# Fitting a nanobody to the strands and helices of a bacterial toxin

How do you bind a surface that mixes oily side chains, exposed backbone and charged groups? The oily parts favor burial, while every polar group that loses its water needs a new partner. That was the problem posed by this site on a toxin from the bacterial candidate phyla.

The target sequence, possibly a single domain of the toxin: MGYSINFNVEKNQLLKESRGICFDDVINALERHMLVGNVGHPKQSKYPNQALFLIEIEAYIYVVPYVINKEKKEIYLKTVFPSRKYTKLYRRKE

The starting nanobody: ELQLVESGGGLVQAGGSLTVSCAASGRTISRFLLGWSRQAPGKERELVAGIDSGGSAYYADSVKGRFTISRDNAKNTLYLQMNSLKPEDTAMYYCAALPGLRYPELLNSARSYWGQGTQVTVSG

The predicted pose of the binder on its target:
Amino acid sequence: MGYSINFNVEKNQLLKESRGICFDDVINALERHMLVGNVGHPKQSKYPNQALFLIEIEAYIYVVPYVINKEKKEIYLKTVFPSRKYTKLYRRKE
Amino acid sequence: ELQLVESGGGLVQAGGSLTVSCAASGRTISRFLLGWSRQAPGKERELVAGIDSGGSAYYADSVKGRFTISRDNAKNTLYLQMNSLKPEDTAMYYCAALPGLRYPELLNSARSYWGQGTQVTVSG
Repeated sequence: MGYSINFNVEKNQLLKESRGICFDDVINALERHMLVGNVGHPKQSKYPNQALFLIEIEAYIYVVPYVINKEKKEIYLKTVFPSRKYTKLYRRKE
Repeated sequence: ELQLVESGGGLVQAGGSLTVSCAASGRTISRFLLGWSRQAPGKERELVAGIDSGGSAYYADSVKGRFTISRDNAKNTLYLQMNSLKPEDTAMYYCAALPGLRYPELLNSARSYWGQGTQVTVSG
């Protein structure tokens, strides 16, 4: 039994409409092994229980803040956005 | 793609020791959470041990004090030293890898890279 991935459906639609990238794209990327990092949130004082998935989509790195519930085995995605900083640091190279 | 191949399984007497290895290829493992899960017949796959890129290790309660996980990033290899083996340790042992530093519990996910497994059988 693995972890389920959940998210707010209305937020997903908003992301699709406003950014062209949504949680469905994140899930597809994770299933295709495009995760390149899984790190703590840099602003722990503001987001103490959040971590970041770093995923590669079309040669760019997207940051996906999430929270985990170990008792329910649930990952809850908060948002997704592109990052120039992480693209420079984590871009996969041949 | 990252590929994982386990080796070193076999038949061992209760109270004995065995080391299983996981050779990785296609990518370096230096930024991966790595771990070992096991699955006995009729049981769910269970995360037994994990190790982050900095060498901090996690163990299931059932194996603490008996098993030691280690990694050799230069050889692109993960190890599990199993001591004081018991018949209940009998299982297929799988190597797992997931990029990142947080939540070794996530290694037991379908989204991790997995090897094909190596059988460990403990008799007596």

Residues are numbered sequentially along each chain, not by an antibody convention. All structures came from modelling, and all effects on binding were predicted by scoring them, not measured. Each design was made from the running best and compared with it.

## 1. Arg111Lys

The first edit was Arg111Lys, in CDR3, the nanobody's third binding loop, and the design was inferior to the start by the score. Lysine kept the positive charge but replaced arginine's broad guanidinium group with a small amine. Neither binder could be placed reliably on the target, so contacts offered no explanation.

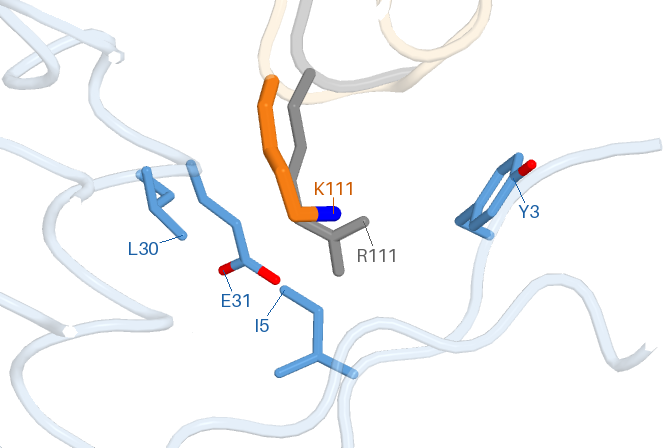
Arg111Lys is shown with the old side chain in gray, the new one in orange, and target residues Tyr3, Ile5, Leu30 and Glu31 in blue. Dashes in these pictures mark polar contacts in a single prediction; the text counts only contacts that most of the models share.

## 2. Ala110Leu

Next door, Ala110Leu proved superior by the score and became the running best. Where the starting binder's placement had been uncertain, Leu110 now rested against Phe53, on a strand of the target. Leucine reaches farther than alanine's methyl group, and covering an aromatic ring with hydrocarbon plausibly helped to seat the loop.

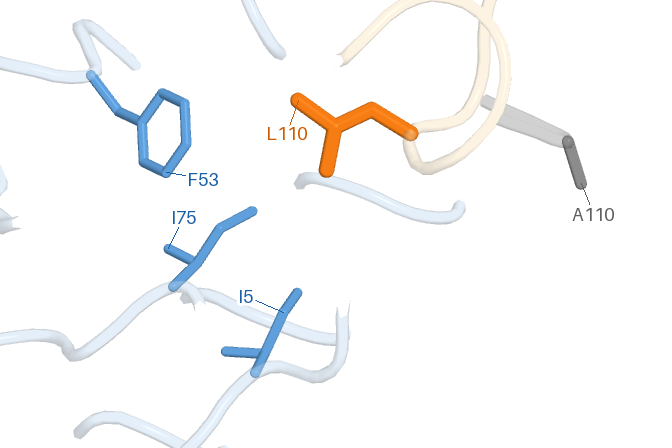
Ala110Leu is shown near target Ile5, Phe53 and Ile75, with the old binder laid onto the new pose.

## 3. Ser112Arg

Ser112Arg, also in CDR3, gave a design inferior by the score, and serine stayed. Ser112 had only grazed the target's His33, yet with arginine the model no longer settled on a binding arrangement. A long, charged side chain may have been hard to accommodate there.

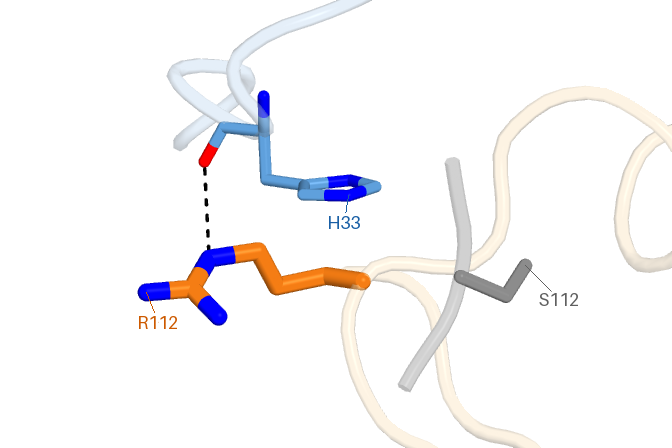
Ser112Arg appears beside target His33.

## 4. Ser109Thr

With the CDR3 edit Ser109Thr, the score was essentially unchanged, and the running best stood. Ser109 had lain against target Gly2 and Tyr3 and hydrogen-bonded to the Tyr3 backbone. Threonine, which also carries a hydroxyl, preserved that bond and the Tyr3 contact. The Gly2 contact disappeared, as did the one between binder Leu106 and target Tyr3, at no evident cost.

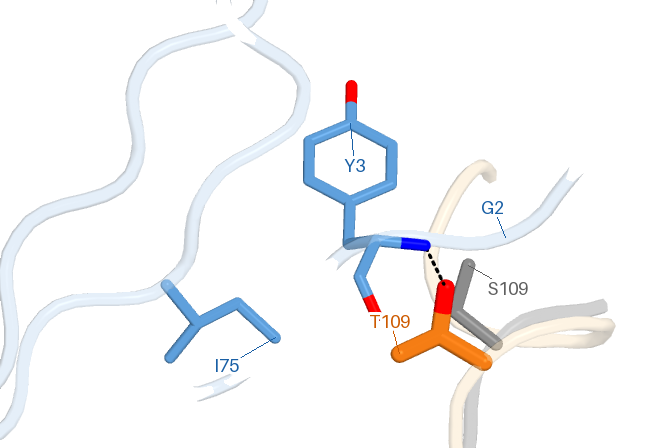
Ser109Thr is drawn with target Gly2, Tyr3 and Ile75.

## 5. Ser109Trp

At the same position, Ser109Trp was inferior by the score and was dropped. Tryptophan kept a hydrogen bond to the target's Tyr3 backbone and spread across Tyr3, Ile5, Phe53 and Ile75. Binder Glu105 also gained packing against target Lys70, and binder Arg111 against Ile5 and Leu30.

But consider what the binder gave up. Leu110 left Phe53, Leu101 left Val39, and Arg111 lost its hydrogen bond to His33. The bulky indole seems to have made its contacts by displacing others.

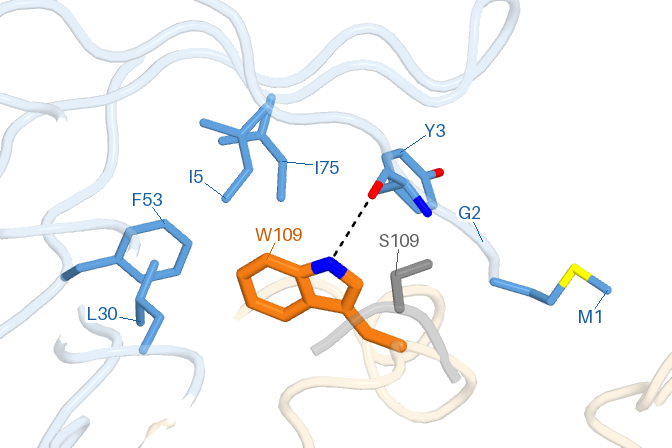
Ser109Trp is shown among target residues including Tyr3, Ile5, Phe53 and Ile75.

## 6. Arg102Glu

Arg102Glu reversed a charge in CDR3 and came out level by the score, so it was not kept. Arg102 had used its backbone to hydrogen-bond with target Asn38 while touching Val39. Glutamate retained all this, added packing with Asn38 and Gly40, and bonded to the Gly40 backbone. Binder Arg111 also gained a backbone hydrogen bond to target His33. The tie suggested that the sign of the charge mattered little beside this strand.

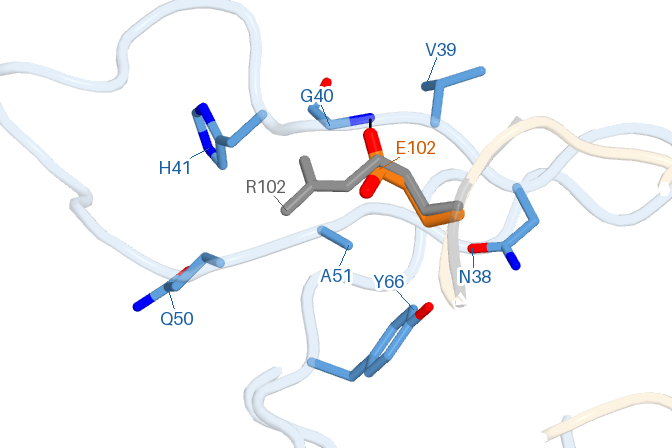
Arg102Glu appears with target Asn38, Val39, Gly40 and their neighbors.

## 7. Arg111Tyr and Ser112Thr

Together, Arg111Tyr and Ser112Thr made a design that was inferior by the score. In the running best, Arg111 leaned on target Glu31 and His33 and hydrogen-bonded to the histidine, which Ser112 just brushed. The variant had no dependable placement. Lost charge near Glu31, the rigid new ring or threonine's branching could each have contributed, and the pairing left them unseparated.

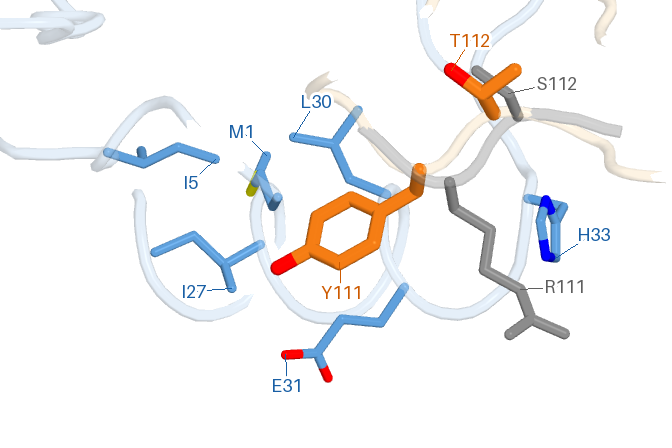
Arg111Tyr and Ser112Thr are shown with target residues including Leu30, Glu31 and His33.

## 8. Gly100Pro

The score rated Gly100Pro, earlier in CDR3, far inferior. Glycine had made only glancing contact with target Gly37 and Asn38, and with proline the binder's position became uncertain. Proline restricts the backbone and removes its amide hydrogen, whereas glycine permits unusual turns. The loop may have needed that freedom to align the following residues with the target strand.

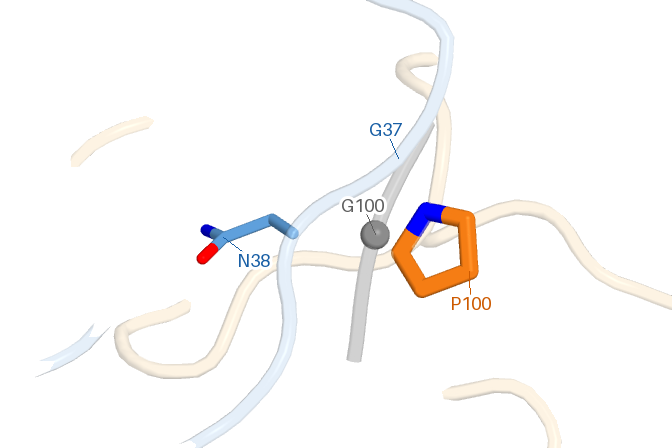
Gly100Pro is drawn beside target Gly37 and Asn38.

## 9. Glu105Trp

In the middle of CDR3, Glu105Trp was far inferior by the score. Glu105 had sat against target Tyr3 and formed a salt bridge with Lys70, both loop residues. The tryptophan variant could not be positioned with confidence. A neutral indole cannot replace a carboxylate in an ion pair, so the lost bridge was a likely cause, although added bulk may also have mattered.

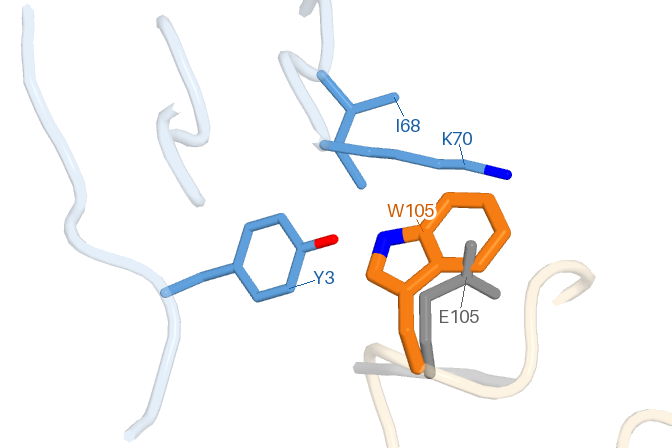
Glu105Trp is shown near target Tyr3, Ile68 and Lys70, with the variant laid onto the earlier design's pose.

## 10. Arg102Ile and Arg111Lys

This design combined Arg102Ile with Arg111Lys and was far superior by the score, so both edits entered the running best. Ile102 kept a backbone hydrogen bond to target Asn38 and nestled against Asn38 as well as Val39, though the bond joining the two backbones there was lost. Lys111 stayed against target Glu31 and His33, now bonding to the histidine through its backbone.

A branched hydrocarbon plausibly suited the strand surface, while lysine retained a positive charge near Glu31. Arg111Lys alone had been inferior, but in a binder lacking Leu110, so we could not assign this gain to either edit.

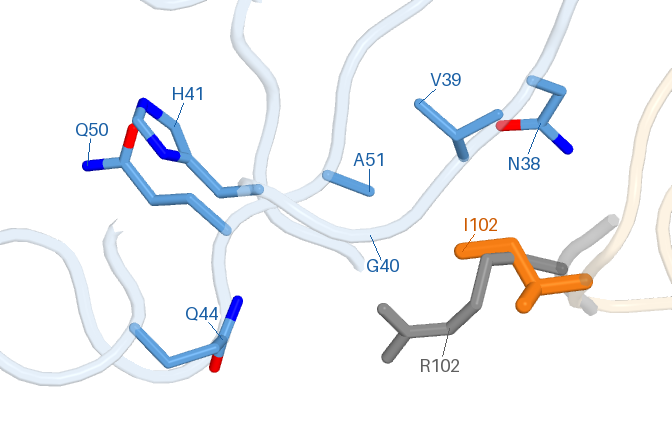
Arg102Ile appears with target Asn38, Val39, Gly40 and surrounding residues.

## 11. Leu101Asp

Leu101Asp, in CDR3, was superior by the score and was carried forward. Leucine had touched target Val39 and shared a backbone-to-backbone hydrogen bond with Asn38. Aspartate kept the bond and gave up the packing. The contacts did not explain the gain; perhaps a partly exposed position favored a side chain more comfortable in water.

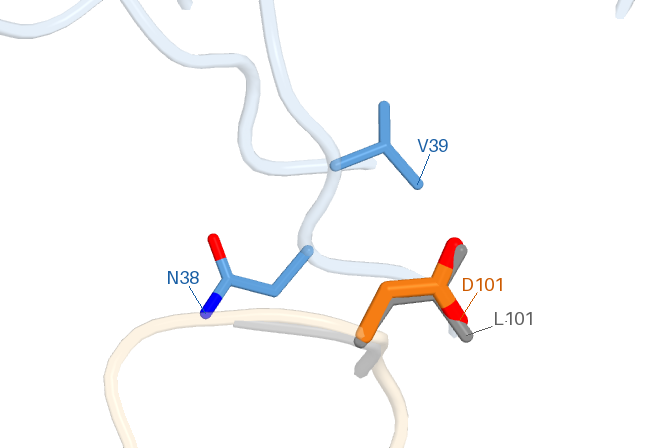
Leu101Asp is shown beside target Asn38 and Val39.

## 12. Ile102Val

Trimming one carbon with Ile102Val left the score about where it was, and isoleucine remained. Valine kept the contacts with target Asn38 and Val39, restored the backbone pairing with Asn38 and reached Gly40. Binder Tyr103 also met target Ala51. Despite these additions, the two branched side chains appeared interchangeable.

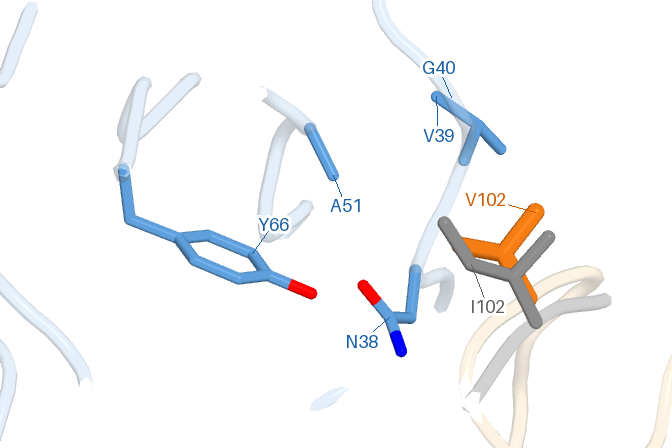
Ile102Val is drawn with target Asn38, Val39, Gly40, Ala51 and Tyr66.

## 13. Leu110Ile

Leu110Ile roughly tied with the running best by the score and was not adopted. Like leucine, isoleucine covered target Phe53. It also touched Leu30 on a target helix, while binder Leu106 gained contact with Phe53. This patch apparently accepted a medium-sized hydrocarbon with either branching pattern.

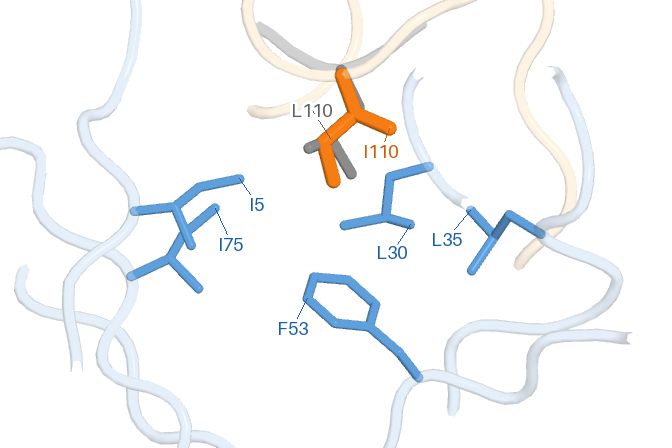
Leu110Ile appears among target Ile5, Leu30, Leu35, Phe53 and Ile75.

## 14. Arg31Asn

Over in CDR1, the first binding loop, Arg31Asn made no appreciable difference to the score, and arginine stayed. Arg31 had rested on the target's helical Tyr90 and hydrogen-bonded to it. The shorter asparagine found no lasting partner, suggesting that the Tyr90 contact added little to predicted binding.

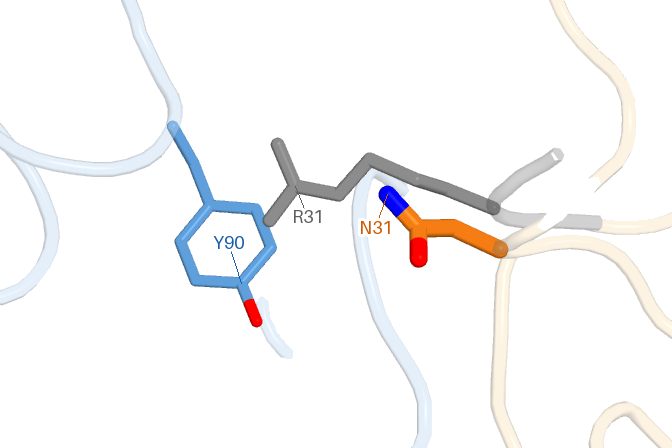
Arg31Asn is shown with target Tyr90.

## 15. Pro99Trp

Back in CDR3, Pro99Trp yielded a design inferior by the score. Proline had fitted against target Leu35 and Val36. Tryptophan, for all its size, touched only Val36, and binder Arg31 lost its hydrogen bond to target Tyr90. Since that bond had just looked dispensable, the likelier costs were the lost Leu35 contact and the loss of proline's restraint on the loop.

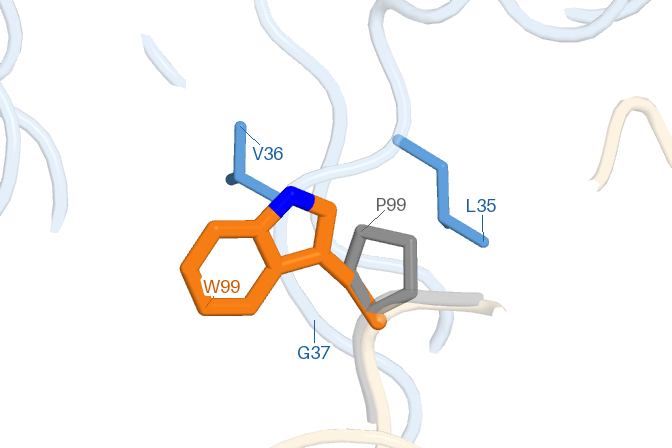
Pro99Trp is drawn beside target Leu35, Val36 and Gly37.

## 16. Lys111Gln

By the score, Lys111Gln was on a par with the running best, which kept its lysine. Glutamine still lay against target Glu31 and His33, but lacked both the charge and the backbone hydrogen bond to His33. Neither therefore seemed essential, and a flexible polar side chain may have been enough.

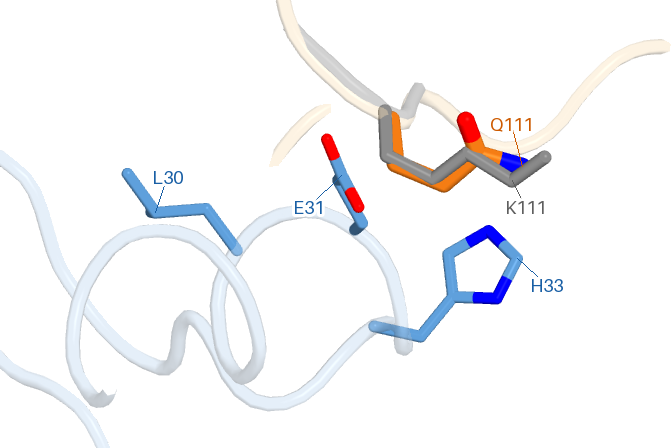
Lys111Gln appears with target Leu30, Glu31 and His33.

## 17. Leu110Arg

Leu110Arg produced a design far inferior by the score. Leucine's contact with target Phe53 vanished, and arginine made no consistent contact in its place. Binder Ser109 also lost its packing with target Gly2 and Tyr3 and its bond to the Tyr3 backbone. A new contact between binder Lys111 and target Leu30 did not compensate. Burying a charge on an oily patch is costly, which probably pushed this stretch of the loop away.

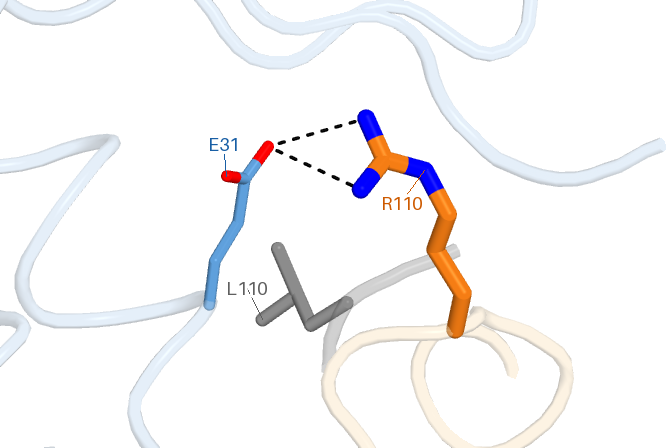
Leu110Arg is shown near target Glu31, with the old binder laid onto the new pose.

## The overall best and what the target favored

The best was design 11, carrying Leu101Asp, Arg102Ile, Ala110Leu and Arg111Lys. It was far superior to the start by the score, and its interface was predicted with confidence.

Its sequence: ELQLVESGGGLVQAGGSLTVSCAASGRTISRFLLGWSRQAPGKERELVAGIDSGGSAYYADSVKGRFTISRDNAKNTLYLQMNSLKPEDTAMYYCAALPGDIYPELLNSLKSYWGQGTQVTVSG

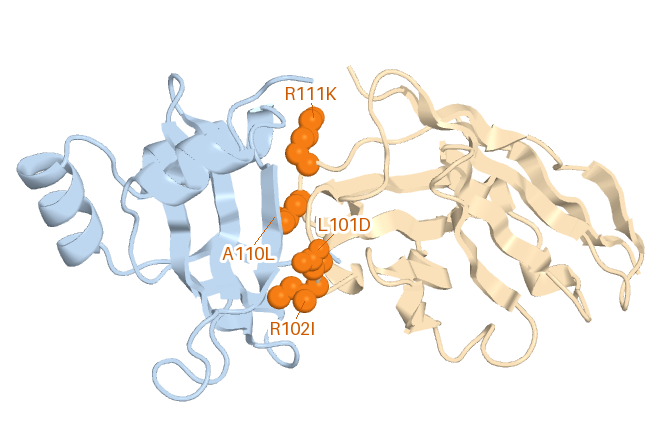
The whole final complex is shown with the target in pale blue, the binder in pale orange, and side chains that differ from the start as orange spheres.

So what did this target want? In the predictions, CDR3 carried most of the interface, much of it through nonpolar packing. Binder Leu98 and Pro99 covered target Leu35, Tyr103 met target Tyr66, Ile68 and Lys70, and Leu106 met target Tyr3, Ile68 and Ile75, although of these only Pro99 was tested. The clearest preference was at binder position 110, for leucine or isoleucine against Phe53.

Along the target's Asn38 strand, the predictions favored backbone hydrogen bonds from the binder, with aspartate at 101 and isoleucine or valine at 102, preceded by proline at 99 and glycine at 100. They also favored glutamate at 105 opposite target Lys70 and a small hydroxyl side chain at 109 by the Tyr3 backbone. Lysine and glutamine served about equally at 111.

The predictions argued against arginine at binder positions 110 or 112, proline at 100, and tryptophan at 99, 105 or 109. They favored side chains that fitted their own patch and left their neighbors' key contacts in place.